Side-chain replacements in a nanobody against an HTH arsR-type protein

The target is an HTH arsR-type domain-containing protein.

Target sequence: MAAAGSGFEDPPADVVAQAAAAFGLLASPARLHIVWALAQGESDVTGLAERVGGALPAVSQHLTKLKLAGLVGSRREGRRQVYYVDDPDVVDVVRLLVGRLTDRAAPPRRRLHGL

Starting nanobody, numbered sequentially along the chain: QLQLVESGGGLVQAGGSLRLSCTASGSAFAMGWFRQGPGKEREFVASIEVKSGRTYYVDSVKGRFTISRDNAKNTLYLQMNSLKSEDTAVYYCAAGVVTPDSISVHWGKGTRVTVSS

Predicted complex (target, then binder):
Amino acid sequence: MAAAGSGFEDPPADVVAQAAAAFGLLASPARLHIVWALAQGESDVTGLAERVGGALPAVSQHLTKLKLAGLVGSRREGRRQVYYVDDPDVVDVVRLLVGRLTDRAAPPRRRLHGL
Amino acid sequence: QLQLVESGGGLVQAGGSLRLSCTASGSAFAMGWFRQGPGKEREFVASIEVKSGRTYYVDSVKGRFTISRDNAKNTLYLQMNSLKSEDTAVYYCAAGVVTPDSISVHWGKGTRVTVSS
């Protein structure tokens, strides 16, 4: 049991374990890409498969894992399941990392007038 | 191998209640319930993070269903109130187990819930 104090303290062990499990889920390139795509906007499984590649059953299996862990939500619209990510912390983490790596991969830009 | 055993299904009148149980033989990162109605795909119902207790629900069951877990008994519950005919389905217990490079999902055999009008 972690004791409360007047300064900062380490997170409890079970919080660390839960966070590590969430990152383990995102360690899959396919699941990371799915969460990235959903952070940009909601989609059904067909739309996700088009964006991330892969067969519909494989994308569905990734979504099952993400839903079970609560990283992705869903709702029914008619006969379709629509998936979304609405936790701003999840959105921020995924956008930050992918955005930084995308910026590093971009070609160097020429210097323009003024900064 | 993680074993999941469901119980508590049955026939119930619309507006009634049932409580489903699922006992797990080992550890999981998250546990939940999925259901498959006649002629439909298996769909997510609810889940709970084992350590934190945080819960998640599909919108159609919010306010009617409550997922909970007894950590000492390693048993997952789904309290289903105000049941409707569209809740008729086979309900499957699911558990997510962390592996070195992913999560594997383990399933129970399912328990049938029939809601009659």

All structures here are modeled, and every effect on binding is a computed estimate that no experiment has tested.

The first variant changes the binder's F to N at position 29 and K to S at position 51. F29 rests against target Q18, A21 and A69, and K51 against target D14. Is the predicted effect on affinity positive, negative, or null? Strongly negative. The variant cannot be placed reliably on the target. Two shorter, polar side chains may give up useful packing, though their shares of the loss cannot be separated. The starting design remains the running best.

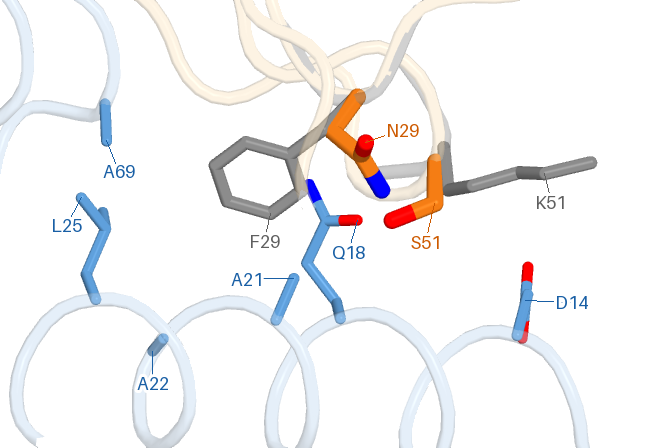
F to N at position 29 and K to S at position 51, overlaid on the earlier pose, with old side chains gray, new ones orange, and target residues including D14, Q18, A21 and A69 blue. Only one of the repeated predictions is pictured each time, with dashes for its possible hydrogen bonds; the text counts only contacts that most of the models share.

Binder S47 touches target L68 and hydrogen-bonds to its backbone, while binder Y56 lies against target G70. Which way does predicted affinity move with S to W at position 47 and Y to H at position 56? Sharply downward. No dependable complex emerges. Tryptophan probably cannot fit where serine makes its hydrogen bond, but the smaller ring at 56 may also contribute.

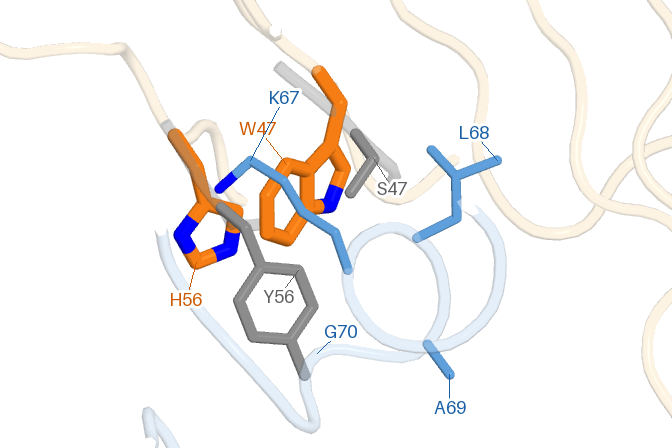
S to W at position 47 and Y to H at position 56, beside target L68 and G70.

Binder A94 and G96 each graze target L68. Is the binder expected to bind better with A to I at position 94 and G to W at position 96? No, far worse. Its position on the target becomes uncertain, possibly because so much added bulk crowds the helix carrying L68.

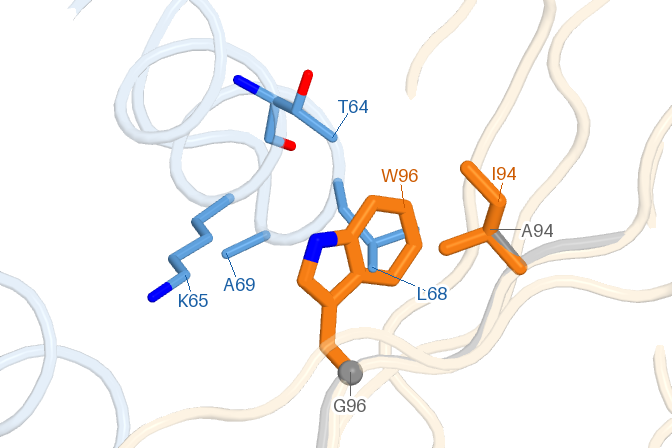
A to I at position 94 and G to W at position 96, overlaid on the earlier pose near target T64, K65 and L68.

Does A to I at position 94 alone, at the edge of target L68, leave predicted binding better or worse than the running best? Worse. Again there is no reliable placement, suggesting that a branched side chain fits poorly here. The loss is smaller than for the pair, so the tryptophan at 96 probably does harm of its own.

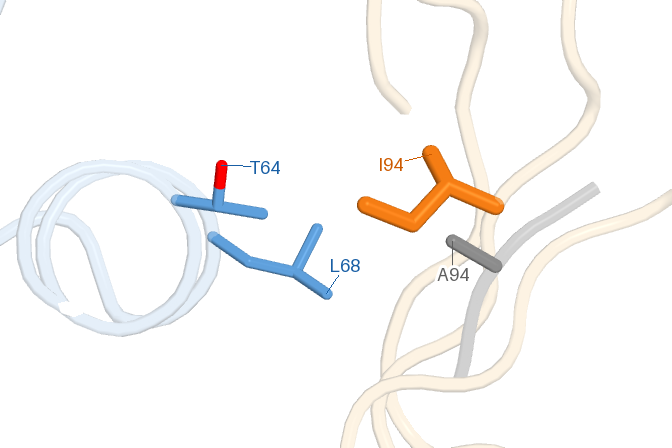
A to I at position 94, near target T64 and L68.

Binder E49 brushes target Q18 and A69, and binder V50 has no lasting target contact. What is the computed effect on affinity of E to D at position 49 with V to Y at position 50? Strongly negative. The model gives no trustworthy arrangement, and the sparse original contacts do not explain the loss.

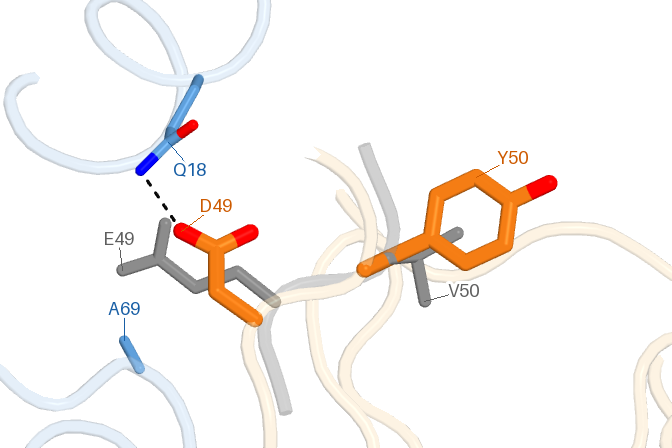
E to D at position 49 and V to Y at position 50, with target Q18 and A69.

Binder I103 lies against target L25 and makes a backbone hydrogen bond with target K65, while binder E49 only skims Q18 and A69. Where does predicted affinity go with E to I at position 49 and I to L at position 103? Upward, and both replacements enter the running best. I49 now packs against target Q18 and A69. L103 has only faint contact with target L25, K65, L68 and A69, while binder D101 gains a backbone hydrogen bond with target R31. Nonpolar packing at 49 is a plausible benefit, but neither replacement is tested alone.

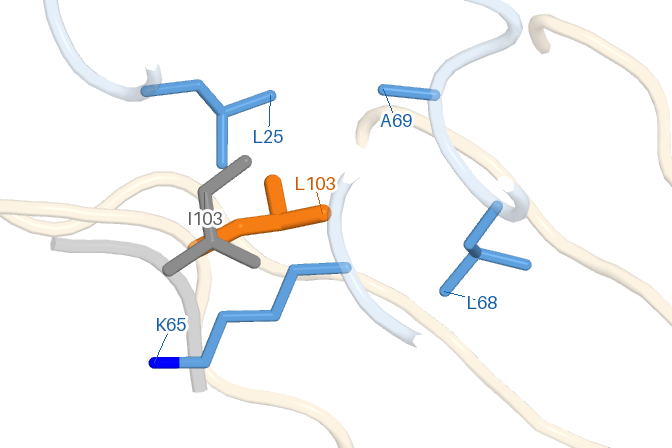
I to L at position 103, near target L25, K65, L68 and A69.

In this running best, F29 sits against target Q18 and A21, and S52 just reaches Q18. Is binding predicted to improve with F to N at position 29 and S to T at position 52? No, it worsens. N29 holds no steady contact, and T52 still just reaches Q18. Binder L103 gains packing with target K65, but binder D101 loses its bond with R31. The missing aromatic ring is a likely cause, although two residues change.

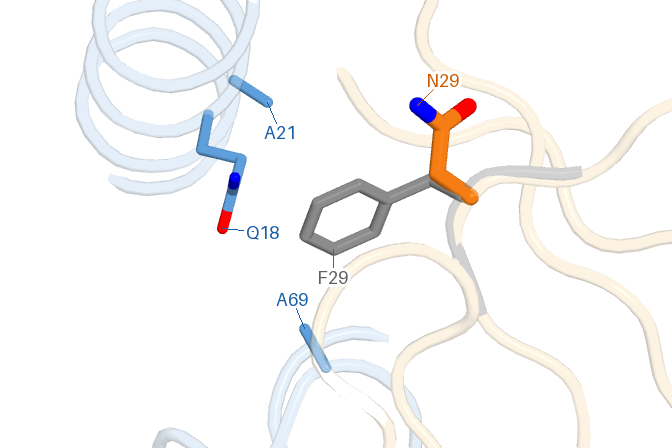
F to N at position 29, facing target Q18, A21 and A69.

Binder A95 makes glancing contact with target L68. Does A to S at position 95 leave modeled binding better or worse than the running best? Neither; it looks about equal. Serine makes the same marginal contact, and its hydroxyl appears to add nothing. The running best keeps alanine.

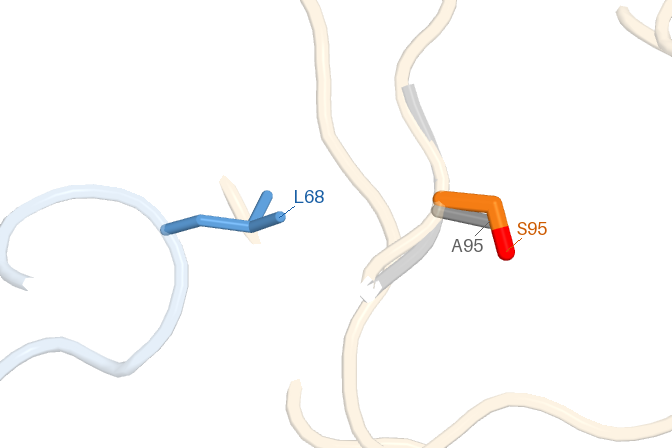
A to S at position 95, near target L68.

Binder G96 has no side chain and scarcely meets target L68. Is the predicted effect of G to L at position 96 positive, negative, or null? Positive, and L96 is carried forward. It packs against target L25, K65 and L68. Binder F34 and A94 also settle against L68, and binder L103 against K65. Hydrogen bonds from binder D101 and S102 to target R31, and from S102 to K65, disappear. Filling a largely nonpolar gap apparently outweighs those losses.

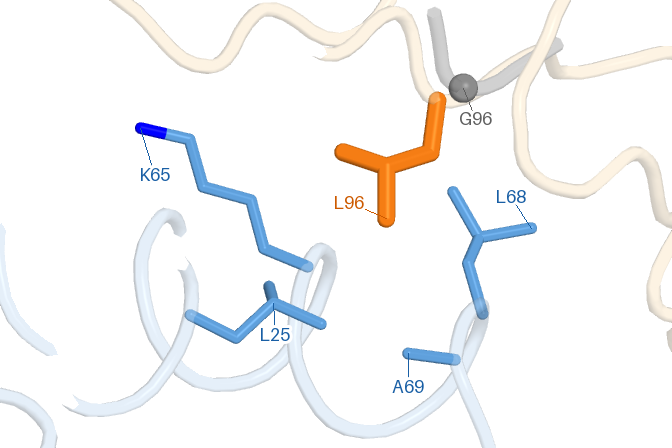
G to L at position 96, among target L25, K65, L68 and A69.

Binder G32 lightly touches target L68, which L96 now contacts along with L25 and K65. In which direction does computed affinity move with G to N at position 32 and L to F at position 96? Steeply downward. No convincing bound arrangement is found. A rigid ring may not fit the space that suits leucine, or asparagine may crowd position 32.

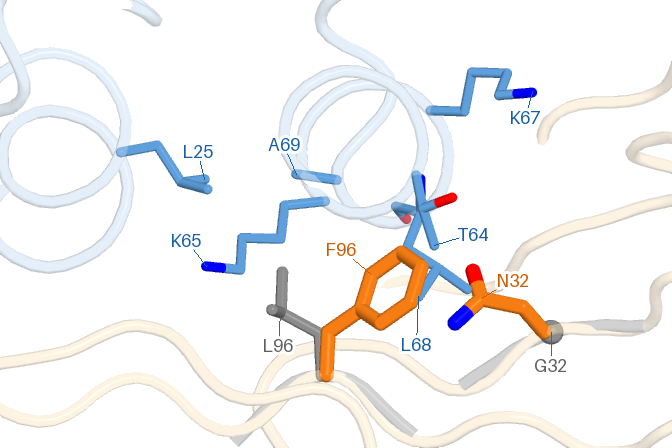
G to N at position 32 and L to F at position 96, overlaid on the earlier pose near target L25, K65 and L68.

Binder A28 has no consistent target contact. Binder L103 leans on target L25 and K65, with a backbone hydrogen bond to the latter. Is the binder predicted to bind better with A to G at position 28 and L to D at position 103? Yes, and this variant becomes the running best. G28 also makes no steady contact, while D103 keeps the packing and forms salt bridges with target R31 and K65. Binder L96 gains contact with target A69 and binder V98 with target L25, and binder K40 no longer sits near the like charge of target R76. Charge pairing at 103 is the likeliest explanation, though glycine could help by letting the backbone adjust.

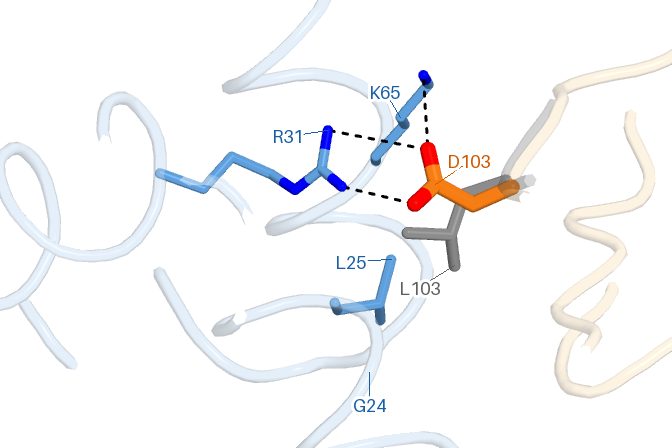
L to D at position 103, with target G24, L25, R31 and K65.

Binder K51 now lies along target Q18, and binder L96 nestles among target L25, K65, L68 and A69. What effect on affinity is expected from K to Q at position 51 and L to D at position 96? A negative one. Q51 contacts target D14, and D96 keeps only K65, forming a salt bridge with it. Binder D103 loses its own bridge to K65 and its contact with L25, and binder V105 also loses K65. New contacts from binder A30 to target L68 and from D103 to target Q61 evidently do not compensate. A second acid may compete for the same lysine while sacrificing nonpolar packing, though position 51 could also matter.

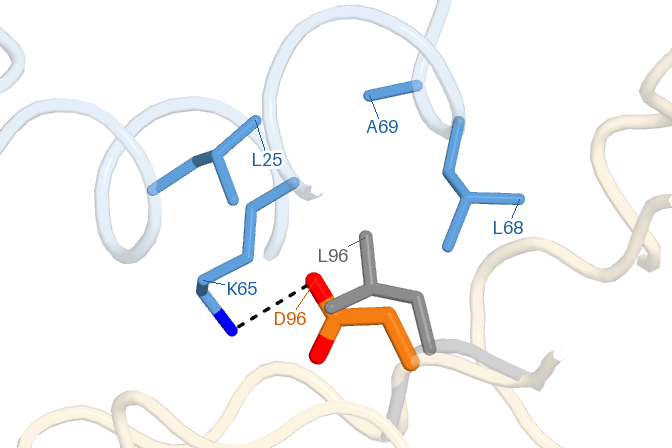
L to D at position 96, among target L25, K65, L68 and A69.

Binder V105 sits against target K65 and L68. Which way does modeled affinity move with V to W at position 105? Far downward. The binder no longer has a well-defined placement. The large indole probably cannot fit where compact valine meets the helix.

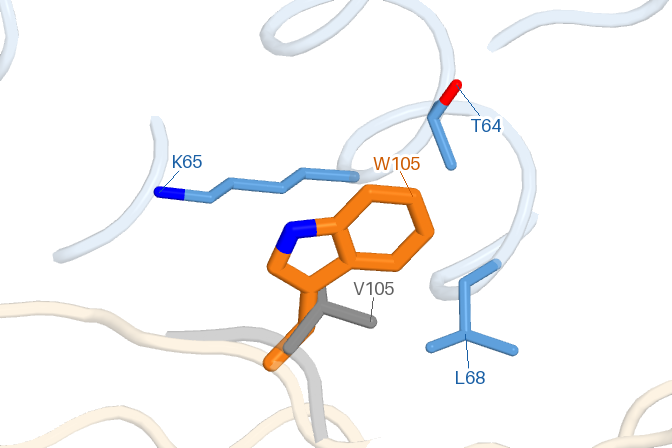
V to W at position 105, beside target T64, K65 and L68.

In the running best, A30 only brushes target L68. Is binding expected to be better with A to M at position 30? No, far worse. M30 does pack against target L68 and A69, but binder F29 and I49 lose A69, and binder A94 loses L68. Methionine seems to win its contacts by displacing those of its neighbors.

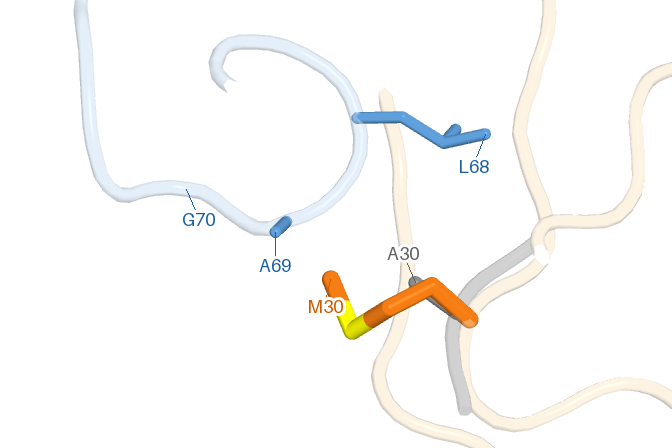
A to M at position 30, near target L68, A69 and G70.

Binder S52 lies at the fringe of target Q18. Does S to T at position 52 alone leave predicted binding better or worse than the running best? Neither; it is about the same, and serine stays. T52 touches Q18 just as lightly, while binder K51 loses its packing there. This tolerance suggests that the earlier loss with N29 and T52 comes mainly from position 29, although the surrounding sequence differs.

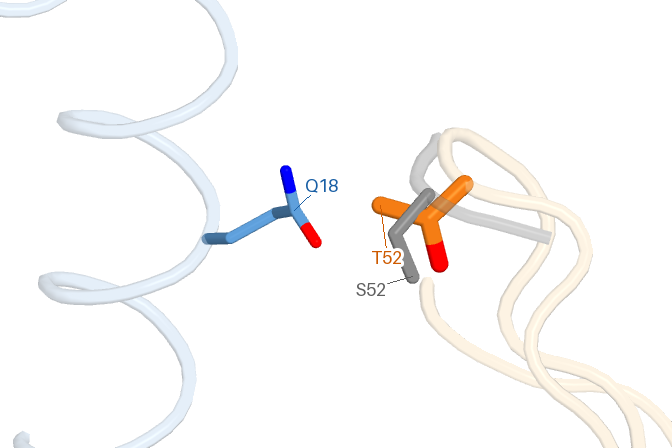
S to T at position 52, next to target Q18.

Binder L96 contacts target L25, K65, L68 and A69, while binder D103 touches L25 and pairs with R31 and K65. Is the computed effect of L to Y at position 96 and D to I at position 103 positive, negative, or null? Strongly negative. The modeled complex is too uncertain to read. Isoleucine cannot form salt bridges and tyrosine may overfill the gap, so either could be responsible.

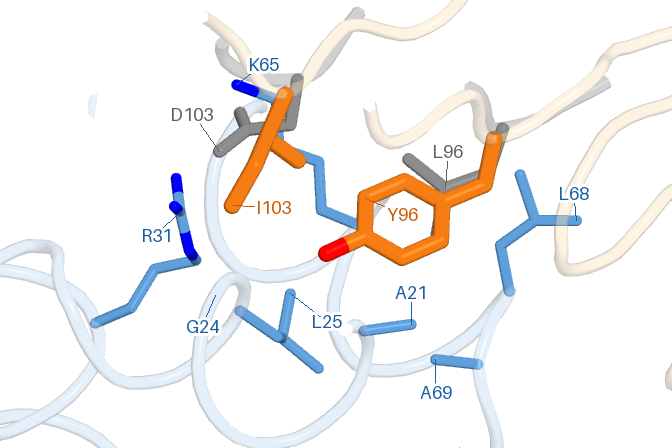
L to Y at position 96 and D to I at position 103, with target L25, R31, K65 and L68.

Binder G32 grazes target L68, as binder S52 does target Q18. Where does predicted affinity move with G to E at position 32 and S to M at position 52? Sharply downward. No reliable placement results. Glutamate may force bulk and charge against the nonpolar L68, but a contribution from methionine cannot be excluded.

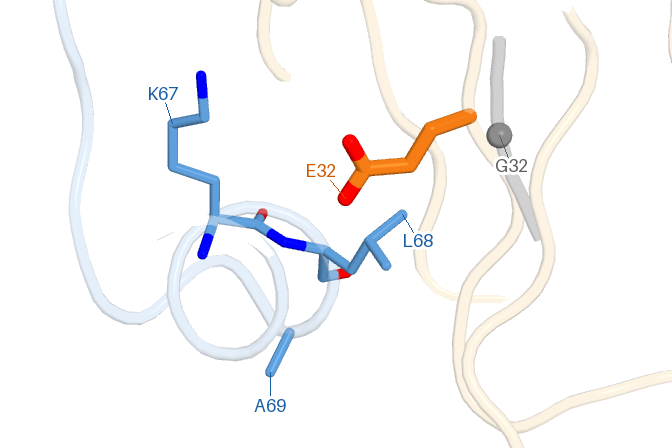
G to E at position 32, near target K67, L68 and A69.

The best design overall carries A to G at position 28, E to I at position 49, G to L at position 96 and, by way of leucine, I to D at position 103. It is predicted to bind far better than the start.

Final sequence: QLQLVESGGGLVQAGGSLRLSCTASGSGFAMGWFRQGPGKEREFVASIIVKSGRTYYVDSVKGRFTISRDNAKNTLYLQMNSLKSEDTAVYYCAALVVTPDSDSVHWGKGTRVTVSS

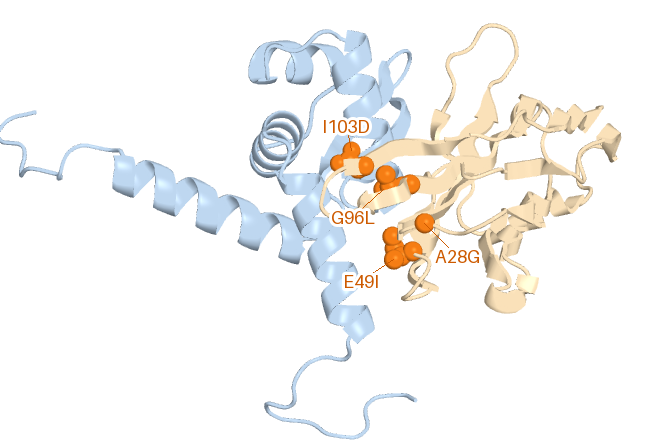
The whole final complex, with the target pale blue, the binder pale orange, and side chains that differ from the start as orange spheres.

The predictions favor a binder that surrounds target L68 with closely fitting side chains. Leucine at binder position 96 reaches from L68 to target L25, K65 and A69, supported by binder F34, A94 and V105, while the small S47 hydrogen-bonds to the backbone of L68. Nearby, they favor aspartate at 103 to pair with target R31 and K65, an aromatic ring at 29 against target Q18, A21 and A69, and a nonpolar side chain at 49, though the evidence for these three comes from paired replacements. The modeled interface also retains a salt bridge from binder E43 to target R76, and packing from binder F44, Y56 and W107 to target K67, G70 and T64, respectively.

The predictions disfavor further bulk around target L68. Variants that enlarge binder positions 30, 94 or 105 fare worse, as do paired replacements that enlarge 32 or 47 or put an aromatic or acidic side chain at 96. The favored pattern is a medium-sized aliphatic residue in the nonpolar gap, small neighbors around it, and negative charge where the target's arginine and lysine can both reach it.